# Side-chain swaps in a minibinder against a bacterial short-chain dehydrogenase/reductase

Target, a bacterial short-chain dehydrogenase/reductase (SDR), possibly a single domain: MELAQTGITVNAVAPGPVETEMFRRNTPAGSEAEARFLAMIPMRRFGKPDEIAAAVEFLLSEEAAFITGQTLFVDGGGSIGTISN

Starting binder, 94 residues: PEIEFRRRDDGFISVAFPFTDPGVSTVHVVRFRPLRNTEARIRHVVRQVRRLLEPLRKRLASDSHVERHPEENPAIDRFLRRLERFLEEILRQQ

The two are predicted to dock like this:
Amino acid sequence: MELAQTGITVNAVAPGPVETEMFRRNTPAGSEAEARFLAMIPMRRFGKPDEIAAAVEFLLSEEAAFITGQTLFVDGGGSIGTISN
Amino acid sequence: PEIEFRRRDDGFISVAFPFTDPGVSTVHVVRFRPLRNTEARIRHVVRQVRRLLEPLRKRLASDSHVERHPEENPAIDRFLRRLERFLEEILRQQ
Repeated sequence: MELAQTGITVNAVAPGPVETEMFRRNTPAGSEAEARFLAMIPMRRFGKPDEIAAAVEFLLSEEAAFITGQTLFVDGGGSIGTISN
Repeated sequence: PEIEFRRRDDGFISVAFPFTDPGVSTVHVVRFRPLRNTEARIRHVVRQVRRLLEPLRKRLASDSHVERHPEENPAIDRFLRRLERFLEEILRQQ
């Protein structure tokens, strides 16, 4: 089929908690909610929007042309669902 | 939540699409070569993108024990309609 080799890739980026203005309105610095989020993140910090954008741009680049069907978690080592700690 | 299709320096088209429907908090990223499209080729591309999304959706759904056909997912259908409209617009500009 002439379109079978279109070079199509489809992936997903799954961010962990990202420090945005909206996130901080709901999760004030020093709050109990902040402590609970940080406890679930091995790197003990929230992501930055630019860090998520960088992962997106990589998956859209020519260098990622062999990557498809993958979900890239950009979450500082945090996982939800399979790690119940 | 604006979908923006971009031309890459290597000639590919790319899009990042937030999945904001229930059960999904992800950004889907799609990259493909723009071909001289007909309606049949547009439908083929859309169908292939759906087939690639199925494994992603199935893995994401396993934690919530949602077992649905990916092609019946309203969020996937909404994205694919927007992709189809984009490809049709490109065809008209050729």

The site centred on the target strand running from Thr9 to Val13, which paired through backbone hydrogen bonds with the binder's third strand. On one side, the binder's sheet covered the target helix bearing Val56, Glu57 and Leu60. On the other, the binder's first helix lay over target Ile8, Val10 and Gly69 to Thr71.

Every structure here was modelled, and each gain or loss was a computational estimate, with nothing measured. Each mutant carried two swaps in the binder and was compared with the incumbent, the best design up to that point.

## The paired strand and its neighbours

The first mutant combined Thr26Ile and Val30His in the third strand, where Thr26 had rested on target Ala14 and Val30 on target Val10. The predicted effect was strongly negative. No reliable pose emerged. A larger, polar histidine may have suited the hydrophobic Val10 poorly, although Thr26Ile could also have contributed.

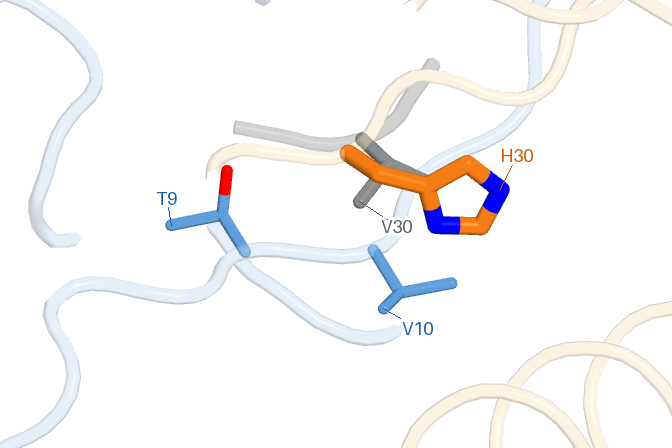
Val30His beside target Thr9 and Val10, with the old side chain gray, the new one orange and target residues blue. Only one of the repeated predictions is pictured each time, with dashes for its possible hydrogen bonds; some don't hold up in repeat predictions, and the text doesn't count them.

Ser14Val changed a second-strand residue lying against target Leu60, while His44Arg changed a helix residue that only grazed target Met1 and Ala4. By the model, this mutant was far less likely to bind, and its position on the target was uncertain. Valine may have crowded Leu60, but the two swaps could not be separated.

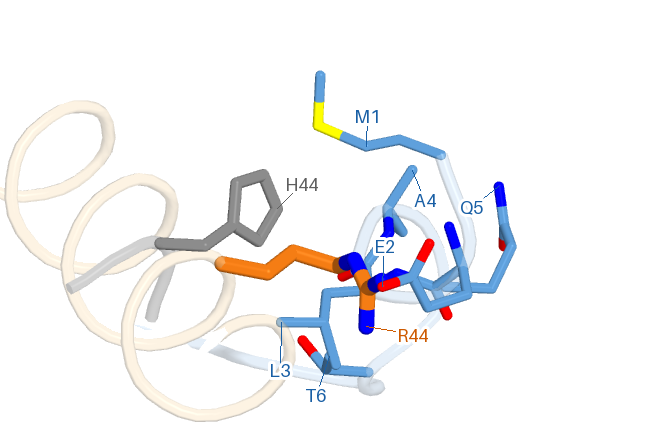
His44Arg near target Met1 to Thr6, with the mutant laid onto the earlier design's pose.

Phe12Ala and Val29Ala shortened two sheet residues. Phe12 had covered target Gly7, and Val29 had hydrogen-bonded through its backbone to target Asn11 while contacting Val56, Leu59 and Leu60. The mutant underperformed in silico and gave no dependable complex. Trimming both side chains together perhaps removed too much hydrophobic surface.

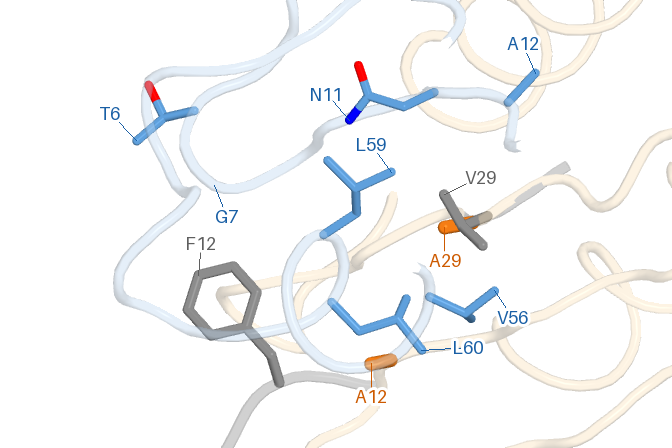
Val29Ala and Phe12Ala with target Gly7, Asn11, Val56, Leu59 and Leu60.

Val29Ile enlarged the same valine and came with Arg31Ala. Arg31 had paired with the backbone of target Thr9, hydrogen-bonded to that of Leu60 and lain against Leu60 and Glu62. The predicted effect was large and negative, leaving the pose unresolved. Alanine could not have reached the end of the target helix as arginine did, and isoleucine may have been too bulky.

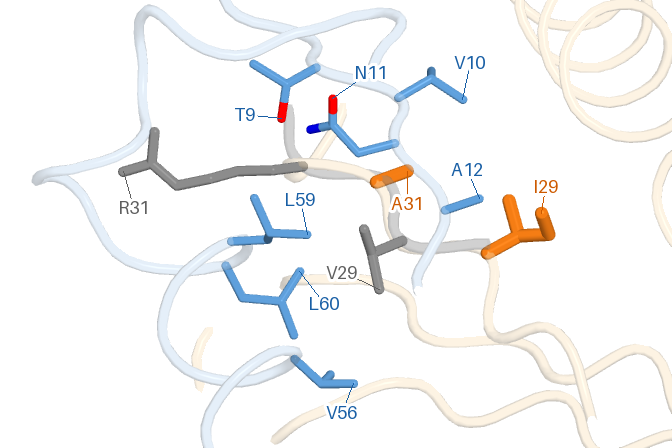
Val29Ile and Arg31Ala with target Thr9, Asn11, Val56, Leu59 and Leu60.

## The loops and the first helix

Asp10Arg reversed a loop charge that sat near the likewise negative target Glu62, and His44Thr replaced the histidine at the fringe of target Met1 and Ala4. This mutant was less likely to bind, according to the model. No pose could be trusted, so it was unclear why removing an apparent repulsion brought no net benefit.

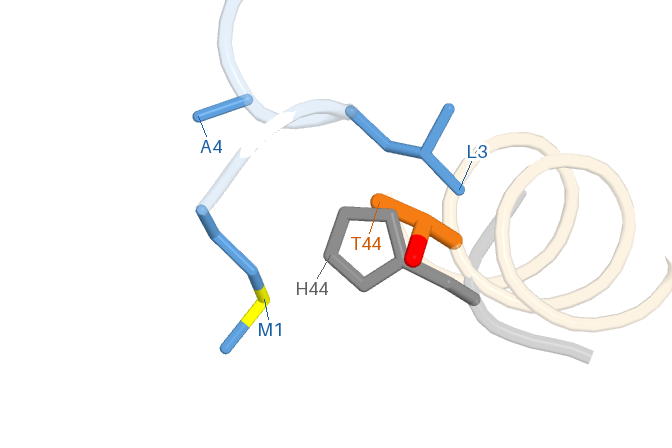
His44Thr near target Met1, Leu3 and Ala4, with the mutant laid onto the earlier design's pose.

Arg33Thr and Arg59Leu removed two arginines. Loop residue Arg33 had contacted target Thr6 and paired with its backbone, while helix residue Arg59 had hydrogen-bonded to the backbone of target Gly69. The mutant underperformed by a wide margin in silico and lacked a well-defined placement. Leucine had no side-chain donor to offer Gly69, which was one possible cause.

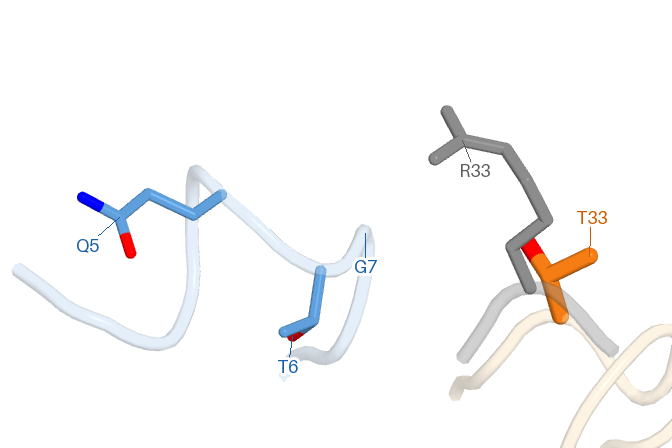
Arg33Thr beside target Gln5, Thr6 and Gly7.

Phe12Trp put a larger ring over target Gly7, and Arg59His shortened the residue that had reached target Gly69. The model rated binding much less likely and settled on no clear pose. Tryptophan may have been too wide for the target loop, or histidine too short to stand in for arginine.

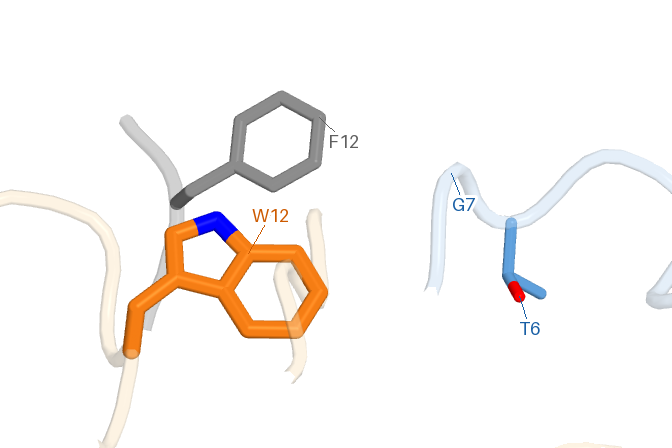
Phe12Trp near target Thr6 and Gly7, with the mutant laid onto the earlier design's pose.

Leu35Tyr altered a loop residue that just brushed target Thr6, and Leu52Ile a helix residue seated on target Ile8 and Val10. The predicted effect was negative, and the docking was uncertain. Isoleucine branches close to the backbone, so it may have fitted the helix and that hydrophobic patch less well than leucine.

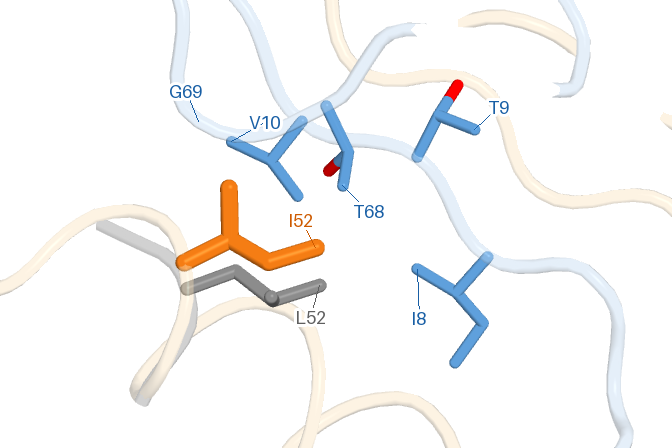
Leu52Ile near target Ile8, Val10 and Gly69, with the mutant laid onto the earlier design's pose.

Pro18Thr, in the second strand, and Asp63Ala, in the first helix, replaced residues with no persistent target contact. This mutant outperformed the incumbent in silico, and both swaps were carried forward. Neither new residue engaged the target steadily, but other contacts shifted. Binder Arg41 and His44 now met target Ile8, and binder Gln48 met target Val10. Binder His28, Leu52 and Leu53 released target Ala12, Ile8 and Val10, respectively. The effect was probably indirect: threonine suits a strand better than proline, and alanine suits a helix better than aspartate.

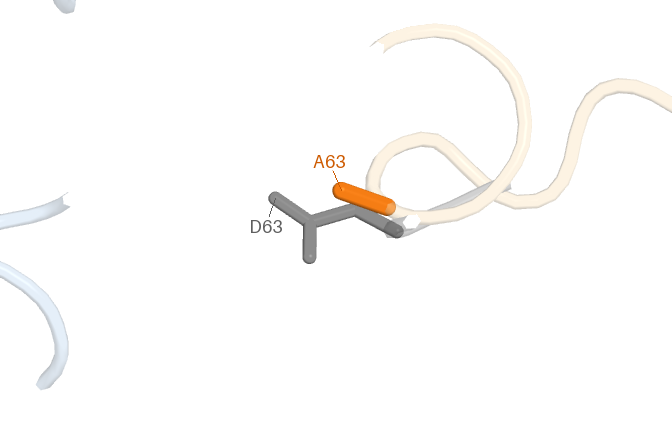
Asp63Ala, with the old binder laid onto the new pose and no target residue near enough to draw.

## The ends of the third strand

Val27Ile lengthened a residue that paired with the backbone of target Val13 and touched Val56. It came with Pro34Leu, at a loop position without steady target contact. The predicted effect was sharply negative. Ile27 kept the valine's contacts and Leu34 made no lasting ones, but binder Arg41 and His44 left target Ile8, and binder Gln48 moved from Val10 to Ile8. Losing the proline may have loosened the loop leading into the helix.

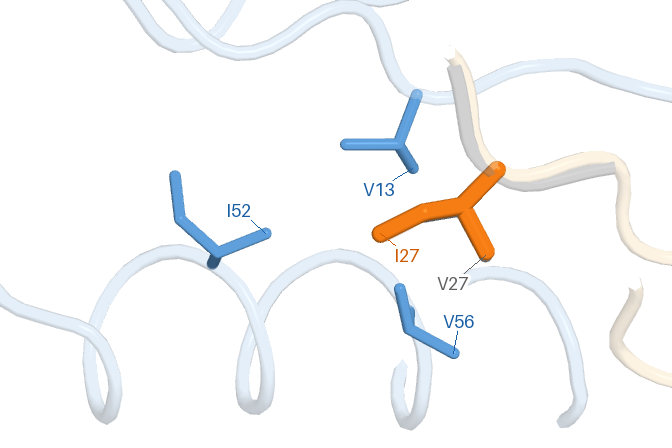
Val27Ile with target Val13, Ile52 and Val56.

Ser25Pro changed a strand residue at the margin of target Ala14 and Pro15, and Phe32Ile one that lay on target Ile8. The mutant fell far short of the incumbent in silico. Both new residues kept those contacts, yet binder Val27 lost target Val56, and binder Arg41 and His44 lost Ile8. Contacts gained with target Leu3, Thr6 and Ala12 evidently did not compensate. Proline may have distorted the strand, or the smaller isoleucine may have altered packing around Ile8.

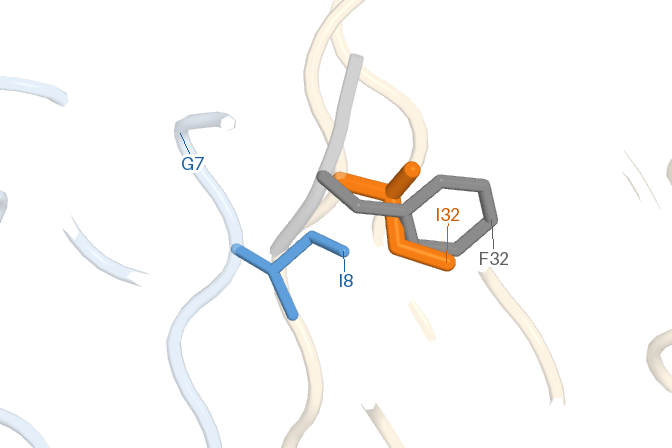
Phe32Ile beside target Gly7 and Ile8.

## Packing on both sides of the target strand

Ala16Lys introduced a charge where the binder's second strand skimmed target Val56. Leu52Val shortened a helix residue that by then contacted target Val10, Asn11 and Gly69. Binding became far less likely by the model, with no credible pose. Lysine was probably a poor neighbour for Val56, and valine shared the branching of the isoleucine tried earlier at position 52.

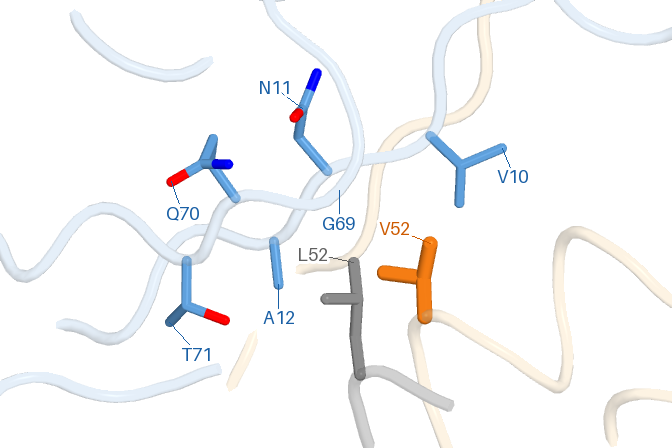
Leu52Val with target Val10, Asn11, Gly69 and Thr71.

Val30Gly removed the side chain resting on target Val10, and Arg59Lys replaced an arginine that now lay against target Phe73. The mutant underperformed heavily in silico and could not be placed with assurance. Glycine probably left a gap and weakened the strand. Lysine kept the charge but lacked arginine's flat guanidinium group, which can stack on an aromatic ring.

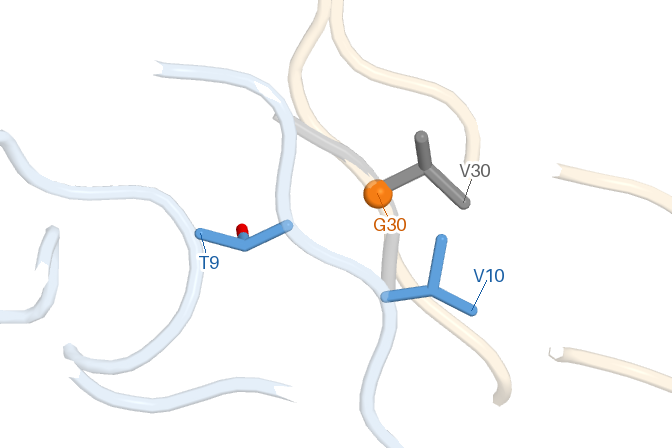
Val30Gly beside target Thr9 and Val10.

Arg31Leu replaced the residue that hydrogen-bonded to the backbones of target Thr9 and Leu60 and lay along Leu60, Ser61 and Glu62. Val49Tyr enlarged a helix residue that scarcely reached target Val10. A large negative effect was predicted, and no firm pose was found. Like alanine before it, leucine offered no side-chain hydrogen bond at position 31, while tyrosine may have overfilled its space.

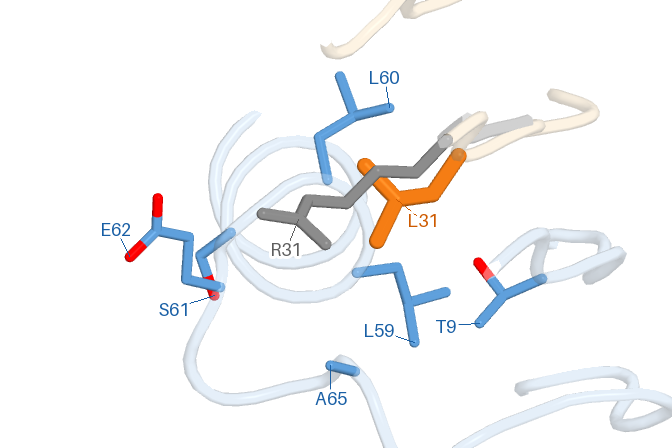
Arg31Leu with target Thr9, Leu60, Ser61 and Glu62.

Gln48Arg and Leu60Val both fell in the binder's first helix, where Gln48 had contacted target Val10 and Leu60 had lightly touched target Phe73. The model judged this mutant much less likely to bind. Arg48 still met Val10, but Val60 had no stable contact, and binder Leu56 lost target Ala14. These small changes did not fully explain so large a drop.

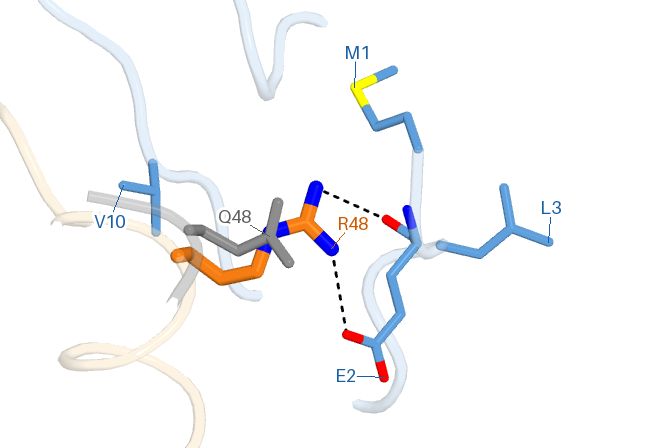
Gln48Arg with target Met1, Glu2, Leu3 and Val10.

Val27Ile and Val29Ala were then combined. Both valines had faced target Val56, and Val29 had also touched Asn11, Leu59 and Leu60. The predicted effect was positive, and the mutant became the incumbent. Both residues kept their backbone hydrogen bonds, to target Val13 and Asn11. Ile27 stayed on Val56, Ala29 packed only against Leu60, and binder Val49 gained target Val10. Each swap had appeared earlier in a poorer mutant, so they may have been complementary, one adding bulk as the other gave it up. Their earlier partners or the changed background could also have explained the difference.

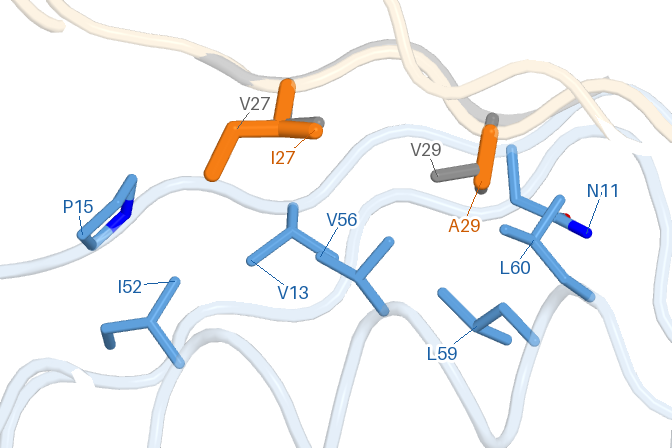
Val29Ala and Val27Ile with target Asn11, Val13, Val56, Leu59 and Leu60.

## The first helix and its preceding loop

His44Arg was tested again, now that the histidine rested on target Ile8, together with Lys58Arg at a helix position with no regular target contact. The mutant underperformed in silico. Arg44 only grazed Ile8, and Arg58 remained unengaged. The compact histidine ring probably covered Ile8 better than a flexible, charged chain.

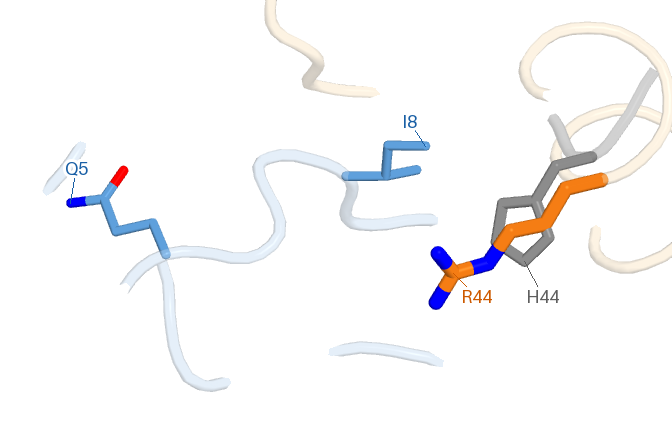
His44Arg beside target Gln5 and Ile8.

Pro34Leu was paired with the helix swap Ser64Arg; neither original residue had held a steady target contact. By the model, this mutant was far less likely to bind. Leu34 stayed clear of the target, Arg64 brushed target Ala14, and binder Arg33 regained its backbone bond to target Thr6. As in the earlier Pro34Leu mutant, binder Arg41 and His44 left target Ile8, and Gln48 moved from Val10 to Ile8. The repeated pattern suggested that Pro34 helped position the helix.

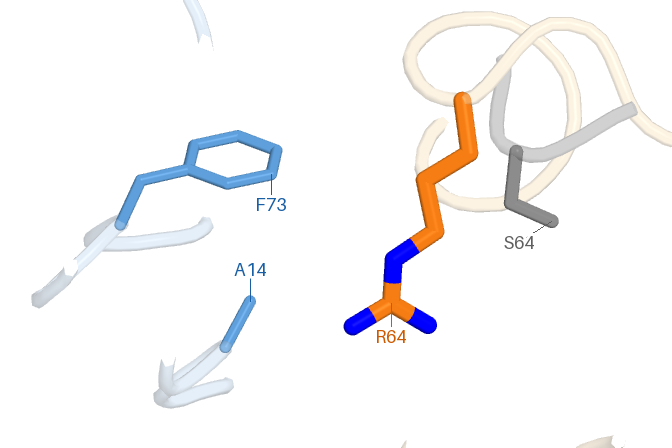
Ser64Arg near target Ala14 and Phe73, with the old binder laid onto the new pose.

## The resulting interface

The best design carried Pro18Thr, Val27Ile, Val29Ala and Asp63Ala. It far outperformed the starting binder in silico, and its interface was predicted with confidence.

Final binder: PEIEFRRRDDGFISVAFTFTDPGVSTIHAVRFRPLRNTEARIRHVVRQVRRLLEPLRKRLASASHVERHPEENPAIDRFLRRLERFLEEILRQQ

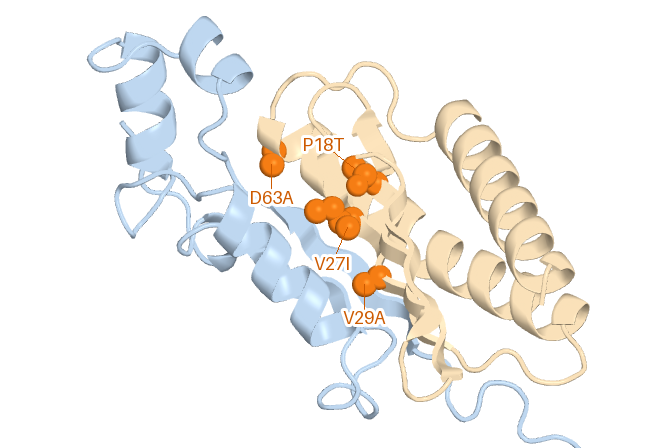
The whole final complex, with the target pale blue, the binder pale orange and side chains that differ from the start as orange spheres.

The predictions favored a binder strand paired with target Thr9, Asn11 and Val13 through binder positions 31, 29 and 27. Toward the target helix, they favored isoleucine at 27 together with alanine at 29, a long hydrogen-bond donor in Arg31 and a small polar Ser14, the latter two bonding to the backbone of target Leu60. Binder Phe12 covered target Gly7, while Arg6 and Arg8, which were never varied, formed salt bridges with target Glu57.

On the other face, the model preferred close, largely hydrophobic packing. Binder Phe32, Arg41 and His44 surrounded target Ile8, and binder Val30, Gln48, Val49 and Leu52 covered target Val10. Binder Leu56 and Arg59 reached target Phase-adjacent surface at Phe73. Away from the interface, the predictions favored strand-forming Thr18 with helix-forming Ala63, and keeping Pro34.

The changes to avoid, by these predictions, were histidine or glycine at binder position 30, beta-branched residues at 52, and replacement of Phe12, Arg31, Pro34, His44 or Arg59. Because every swap was tested with a partner, each of these preferences remained an inference.